The target was an FCP1 homology domain-containing protein from Candidatus Levybacteria. Its site combined exposed hydrophobic side chains with lysines, and the starting design, a 65-residue minibinder with two helices, met it mainly through the first helix.

Target sequence: MKLSSKKPIVLFDIDYTLFDTALFKQSGLSMHKIYAEVTQTLDGLNNFATLGIFSKGETQFQKTKLEKTGMAKFFKEENVHIFDNKDANLIKIIDKYKGLKIFIIDDKLEILYSAKMYMDQLFTIWVKRGWYAENQKAIPDFIPDAEVENLSDVVRIVKSNV

Starting binder: NNEEEIEELEEKLFALRAALEDEIDELKFLIENGNPDTQKEEVAARIKSLVERIAAVIEELEEAQ

The predicted pose of the binder on its target:
């Protein structure tokens, strides 16, 4: 039996990770949809991990995405972190969860790289989906701890690396 | 009524401005990353469309007031 009872924290980006931003834009900002596997993934993590948000954007605009899609119920307000500048707030957010196993899931390599350089034991998951994944260049000498095309494997990955 | 209509237009304007900020960020990313001009042109077209929609909402607000 493990002596530690601390749940890991899983920090999700919103756009292109949970929320189908391409569809949102194509629909003229009218269609709020999550990717097909998202609800199952969040349900699968919910009992053994703390779920959080770490997102760039205007606070109310991003919160609306969580509310209209039904995702808000999975995230306690204290674990929802939305900033105009993600890089400027990265250390503060990582330090909030110091002492826990931290997973960061994002479509952008730069934030994952910065997180890993600050805290080596943090687990990075790159979601290779959407506009930034298609348009960004590899970061020399950086390999995310896991790479996925969608979130279907995330429950297994998190369980295997706690 | 007129007050409810104004509130709805103001919410729409706010959402459009936030979306415009996100598109500007995408364009900055493409410029900094050195992506092809065709990709920058696509984002610029979305920016132009958002600016036009913002202008239309502002006109509606002026007419409602």
């Amino acid at each position: 039996m493990k002596l530690s009872s601390k749940k890991p924290i899983v920090l999700f980006d919103i756009d292109y990770t949970l929320f189908d931003t391409a569809l949102f834009k194509q629909s003229g900002l009218s269609m709020h949809k999550i990717y097909a596997e998202v609800t199952q993934t969040l349900d699968g993590l919910n009992n053994f991990a703390t779920l959080g948000i770490f997102s760039k954007g205007e606070t109310q605009f991003q919160k609306t995405k969580l509310e209209k899609t039904g995702m808000a119920k999975f995230f306690k307000e204290e674990n929802v972190h939305i900033f105009d500048n993600k890089d400027a707030n990265l250390i503060k957010i990582i330090d909030k969860y110091k002492g826990l196993k931290i997973f960061i899931i994002d479509d952008k390599l730069e934030i994952l790289y910065s997180a890993k350089m600050y805290m080596d034991q943090l687990f990075t998951i790159w979601v290779k989906r959407g506009w930034y994944a298609e348009n960004q260049k590899a970061i020399p000498d950086f390999i995310p701890d896991a790479e996925v095309e969608n979130l279907s494997d995330v429950v297994r990955i998190v369980k295997s690396n706690v | 009524n007129n007050e409810e209509e104004i509130e709805e237009l103001e919410e729409k304007l706010f959402a459009l401005r936030a979306a415009l900020e996100d598109e500007i960020d995408e364009l900055k990313f493409l410029i900094e990353n050195g992506n092809p001009d065709t990709q920058k042109e696509e984002v610029a077209a979305r920016i132009k469309s958002l600016v036009e929609r913002i202008a239309a909402v502002i006109e509606e607000l002026e007419e409602a007031q």

All structures and binding effects here are model predictions, not experimental findings. Each trial altered the template, the best binder so far.

## Trial 1

A to V at position 19 and L to A at 30 changed residues touching target L29 and target W131 and N135, respectively. Predicted affinity stood level with the template's. V19 added target K25 and F61 while A30 lost N135, possibly an even trade.

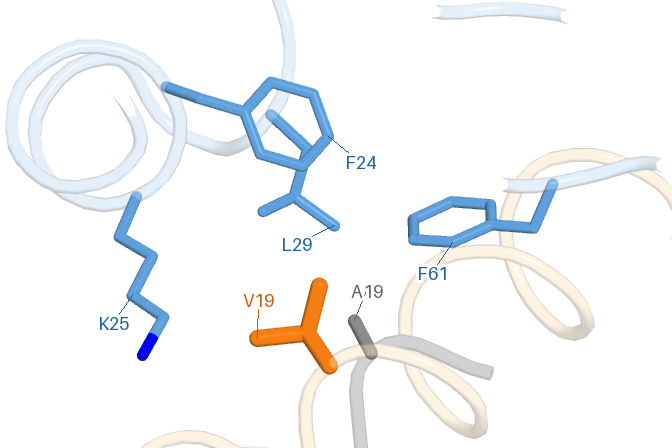
A to V at 19 near target K25, L29 and F61, with the old side chain gray, the new orange and the target blue. Each close-up shows one of several predicted models, with close polar atoms joined by dashes; only those that persist from model to model count as bonds in the text.

## Trial 2

The replacements were A to Y at position 19, N to Q at 33 and R to S at 53. N33 had hydrogen-bonded to target N135 and K137, and R53 to target G28. Together they left predicted affinity about unchanged. Y19 reached target K25 and Q33 target Q136, perhaps offsetting the lost G28 bond.

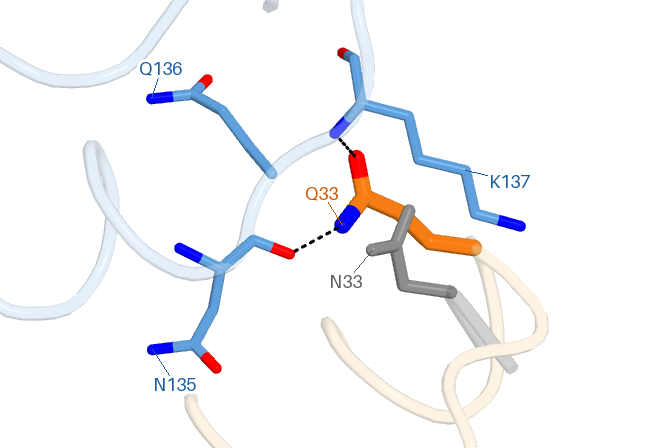
N to Q at 33 with target N135, Q136 and K137.

## Trial 3

A to N at position 18, against target F61, accompanied E to Q at 26, which touched target Y16, K25, W131 and Y132. The prediction was up, making this the template. Q26 kept its Y16 hydrogen bond and aromatic packing, while binder D22 now paired with K25 instead. A neutral amide may be easier to bury among rings, though neither replacement was isolated.

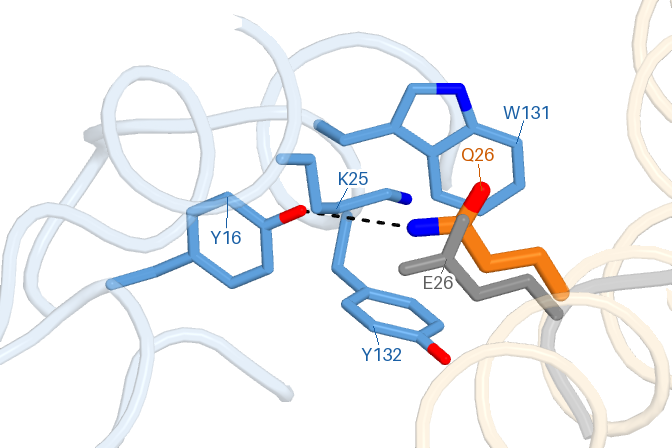
E to Q at 26 with target Y16, K25, W131 and Y132.

## Trial 4

F to M at position 14 removed a ring lying against target E58 and F61, and A to Q at 19 altered a contact with target L29. Predicted affinity fell below the template's. Q19 still met L29, but M14 held no steady contact, suggesting that the ring mattered.

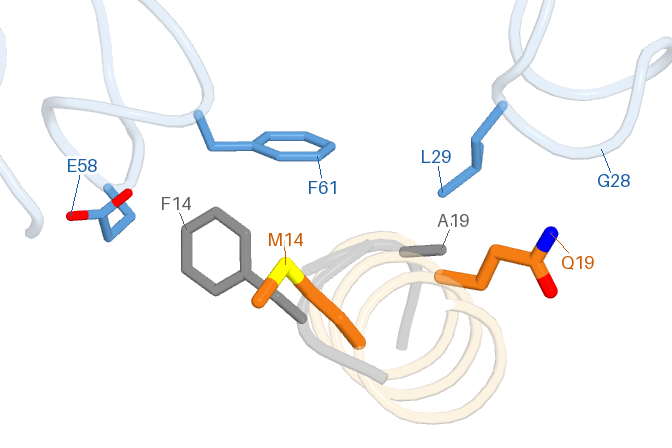
Replacements at 14 and 19 near target L29, E58 and F61.

## Trial 5

The replacements were K to Y at position 12, A to L at 15 and E to K at 42. Only A15 had touched the target, grazing L29 and F61. They raised predicted affinity and were carried forward. L15 nestled against both hydrophobic residues, the likeliest source of the gain, since Y12 only brushed target G28 and K42 made no lasting contact.

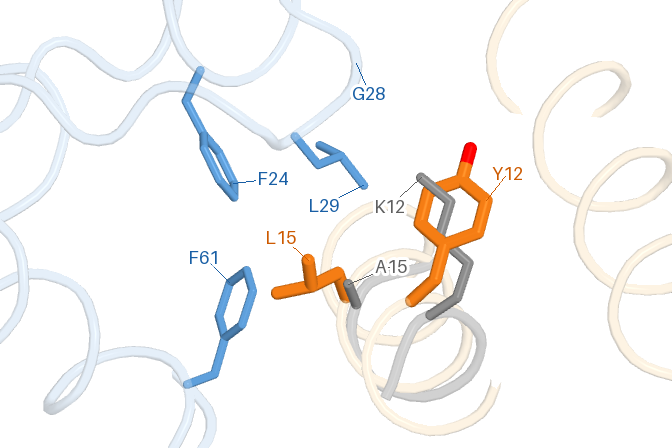
Replacements at 12 and 15 near target G28, L29 and F61.

## Trial 6

N to R at position 2, away from the interface, joined Q to K at 26, L to A at 30 and R to E at 46, all previously touching target W131. The prediction was flat. K26 retained aromatic packing and bonded to target Y132 through the backbone, but lost target Y16 and approached the like-charged target K25. Binder V43 now met W131, perhaps compensating for the smaller A30.

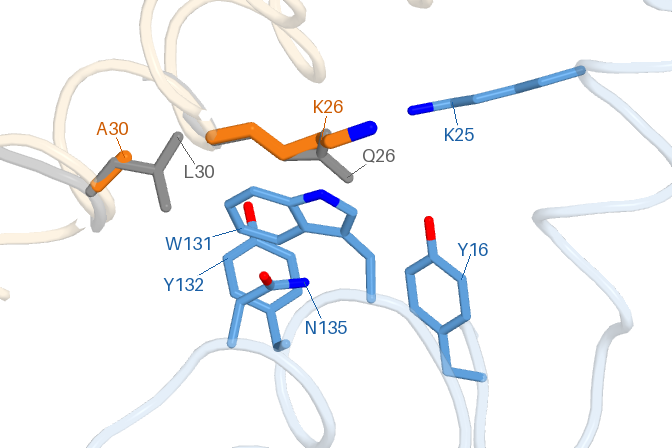
Replacements at 26 and 30 near target K25, W131 and Y132.

## Trial 7

Q to Y at position 26 and L to V at 30 changed close neighbors of target W131. Q to K at 39 and R to Q at 46 changed residues skimming target N135 and W131. Predicted affinity stood far below the template's, and no reliable binding mode emerged. Tyrosine may have crowded the space that E, Q and K had fitted.

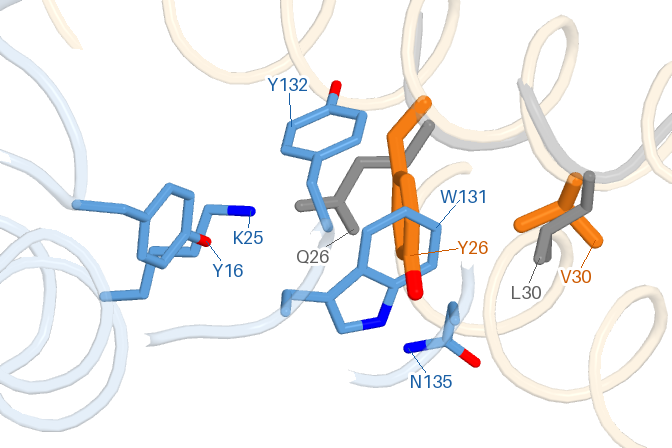
Replacements at 26 and 30, overlaid on the template's pose near target Y16, W131 and Y132.

## Trial 8

The replacements were Y to T at position 12, F to V at 14, Q to Y at 26 and F to Y at 29. F14 had rested on target F61, and Q26 and F29 on target W131 and Y132. They sharply lowered predicted affinity, leaving the binder's placement uncertain. Y26 was again suspect, but both aromatic patches had been disturbed.

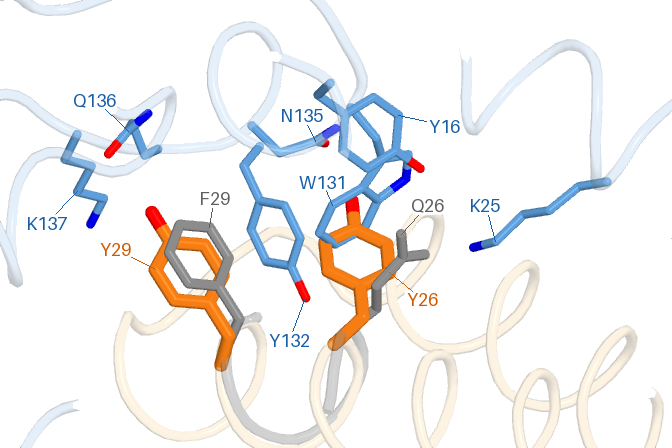
Tyrosines at 26 and 29, overlaid on the template's pose near target W131 and Y132.

## Trial 9

E to D at position 23 shortened a partner of target K25, and N to Q at 33 lengthened one of target K137. I to K at 31 and Q to V at 39 changed residues with little or no contact. The prediction held about steady. D23 preserved the salt bridge, suggesting that either acid served, and Q33 added K137 contacts without evident benefit.

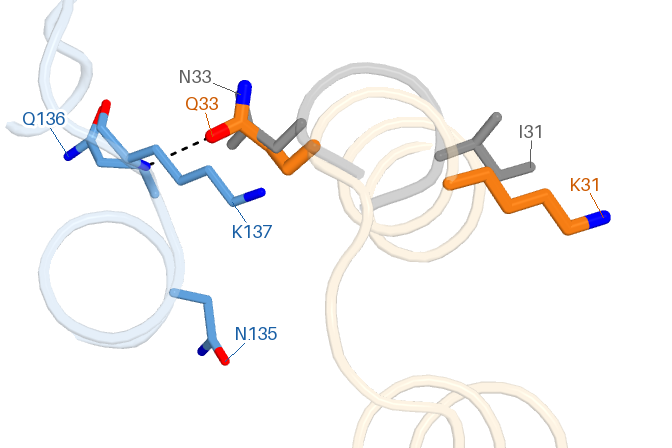
Replacements at 31 and 33 with target N135, Q136 and K137.

## Trial 10

R to Q at position 53, V to T at 57 and E to A at 59 changed second-helix residues that had no steady hold on the target. Predicted affinity stayed level with the template's. The new side chains also stayed clear, which probably explained the tolerance.

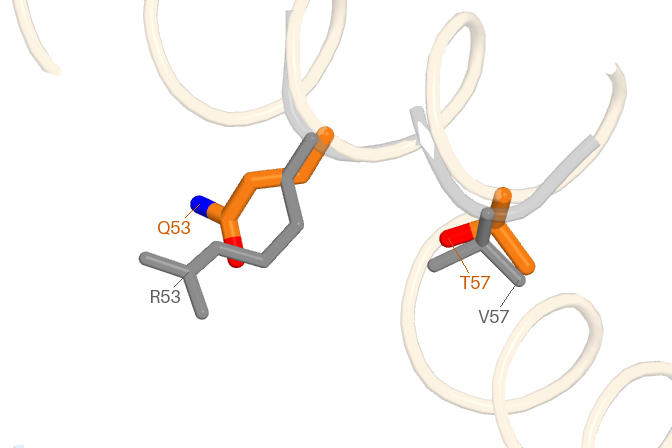
Replacements at 53 and 57, with no target residue nearby.

## Trial 11

A to R at position 19, beside target L29, came with D to E at 22, a salt-bridge partner of target K25. The pair greatly reduced predicted affinity, and the complex could not be modelled with confidence. Arginine may have been repelled by K25, or the longer acid may have fitted poorly.

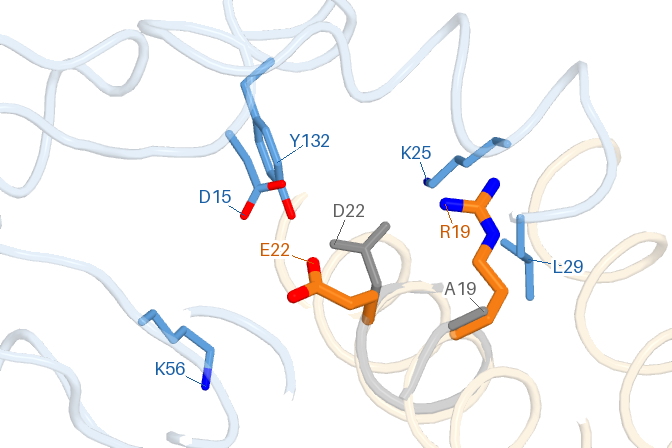
Replacements at 19 and 22, overlaid on the template's pose near target K25 and L29.

## Trial 12

L to A at position 15 and N to A at 18 trimmed residues touching target F61, alongside N to Q at 33 by target K137. The prediction was down. A15 only grazed target L29 and F61, and the extra contacts of Q33 apparently could not compensate, supporting the value of the leucine.

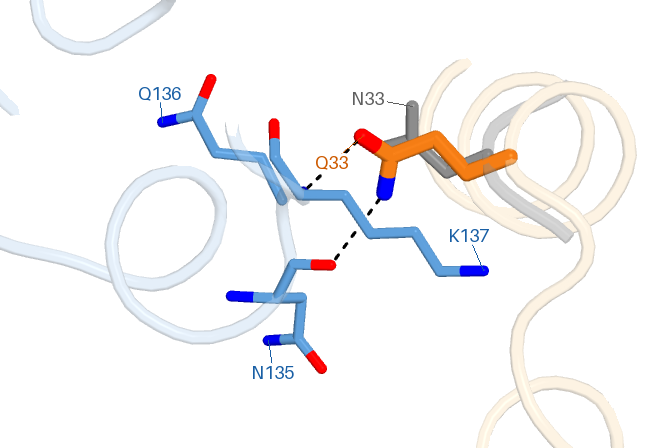
N to Q at 33 beside target N135, Q136 and K137.

## Trial 13

L to A at position 15 and N to A at 18 recurred, with E to Q at the noncontacting position 4 and D to E at 22, opposite target K25. Predicted affinity lay far below the template's. E22 left K25 for target K65 and approached the like-charged target D15. The steeper fall than in trial 12 suggested that acid length mattered here.

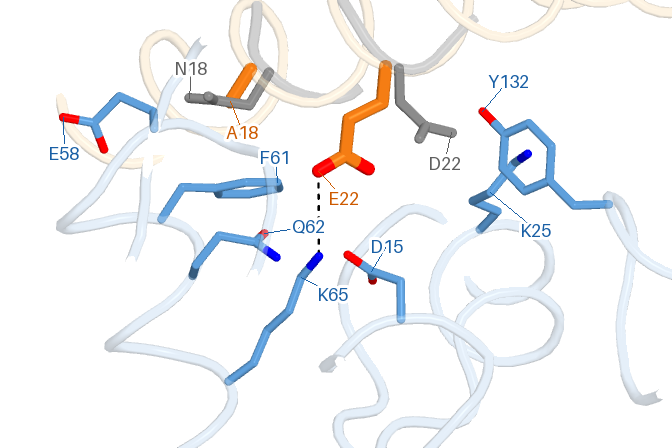
Replacements at 18 and 22 near target D15, K25, F61 and K65.

## Trial 14

A to V at position 19, by target L29, and N to Q at 33, by target K137, joined E to R at 32 and A to D at 56, both without steady contacts. They increased predicted affinity, giving a new template. R32 formed a salt bridge with target E110, V19 added target K25, and Q33 met target Q136. Since V19 and Q33 had appeared before without a gain, the charge reversal at 32 was the likeliest contributor.

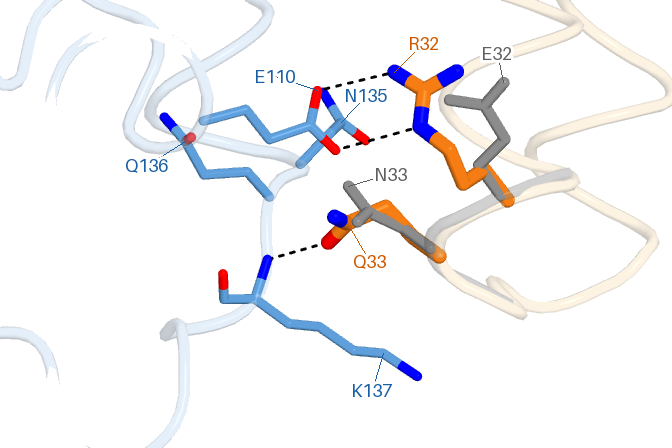
Replacements at 32 and 33 with target E110, Q136 and K137.

## Trial 15

L to F at position 30 enlarged a residue against target W131 and N135, and R to K at 32 changed the partner of target E110. The prediction was steeply down. Both positions kept their partners, so the contacts did not explain the loss.

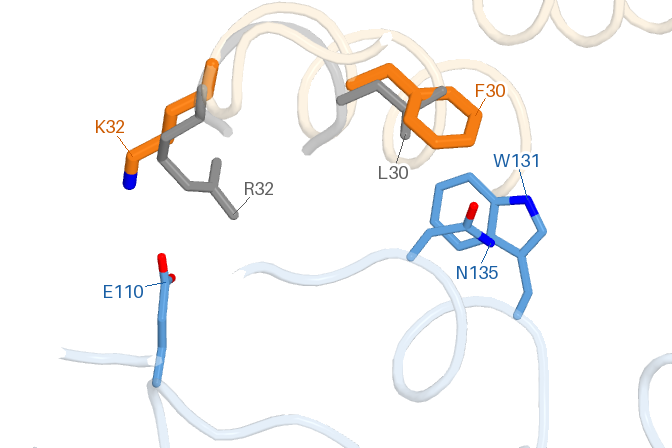
Replacements at 30 and 32 with target E110, W131 and N135.

## Trial 16

The replacements were L to N at position 16, E to F at 23, Q to Y at 26 and F to Q at 29. The old residues had met target L29, K25 and, for the last two, W131 and Y132. Predicted affinity fell far below the template's, with no dependable pose. Y26 had recurred, but lost hydrophobic packing and a lost salt bridge could also have contributed.

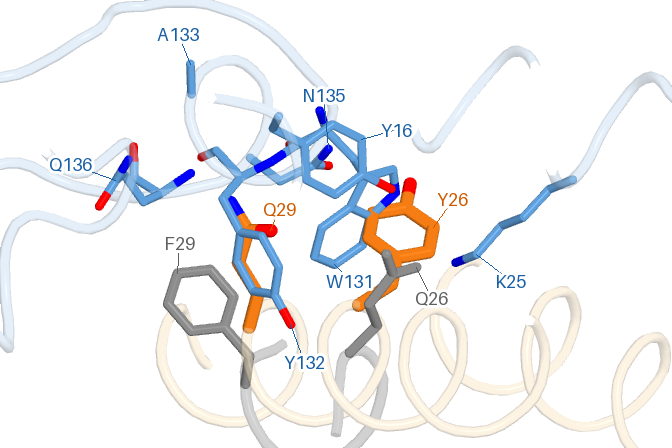
Replacements at 26 and 29, overlaid on the template's pose near target W131 and Y132.

## Trial 17

L to Q at position 16 changed a contact with target L29, alongside R to E at 46, which had brushed target W131, and E to A at the noncontacting 59. They cut predicted affinity severely. Q16 still touched L29, but because E46 and A59 had been tolerated earlier, a polar group against that leucine was the probable cause.

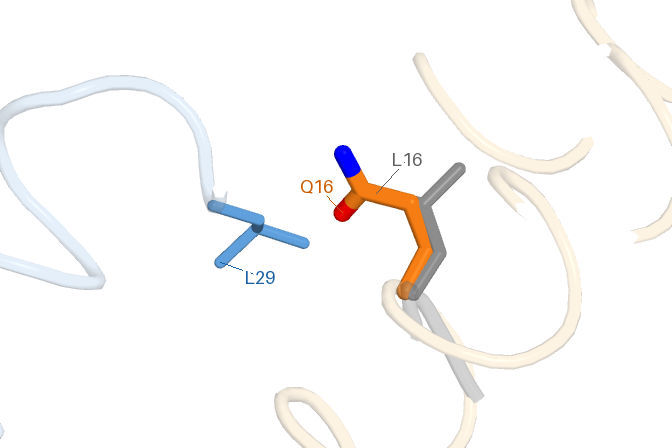
L to Q at 16 with target L29.

## Trial 18

The replacements were E to I at position 11, which had paired with target K68, V to K at 19, by target K25 and L29, and F to Y at 29, by target W131 and Y132. The prediction was far down, and no convincing complex formed. A lost salt bridge, a positive charge beside K25 or an added hydroxyl could each have been responsible.

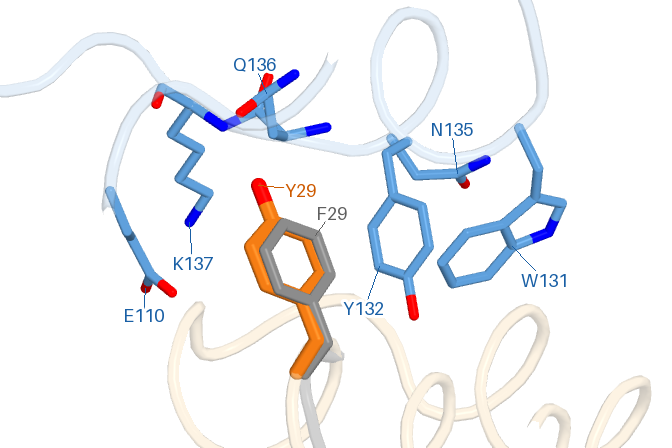
F to Y at 29, overlaid on the template's pose near target E110, W131 and Y132.

## What the target favored

The best design came from trial 14 and retained the replacements of trials 3 and 5. Its interface was confidently modelled, and its predicted affinity was far above the starting binder's.

Final binder: NNEEEIEELEEYLFLLRNVLEDEIDQLKFLIRQGNPDTQKEKVAARIKSLVERIADVIEELEEAQ

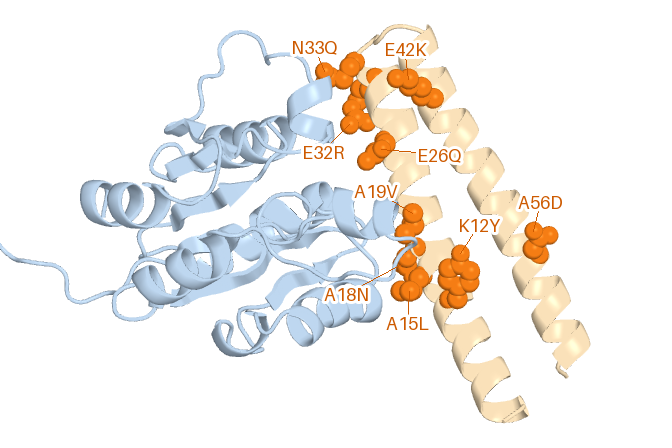
The final complex, with the target pale blue, the binder pale orange and the changed side chains as orange spheres.

The predictions favored a first helix spanning two hydrophobic patches. Binder F14, L15, L16 and V19 supplied nonpolar surface around target L29 and F61, with N18 alongside. Binder F29, L30 and the neutral Q26 covered target W131 and Y132, and an amide at 33 met the backbone of target K137. Complementary charges completed the fit: binder E11 with target K68, D22 and an acid at 23 with target K25, D25 with target K56, and R32 with target E110.

Although no replacement was tested alone, the predictions argued against tyrosine at 26 or 29, glutamate at 22, positive charge at 19, polar residues at 16, loss of F14 or L15, and F30 combined with K32.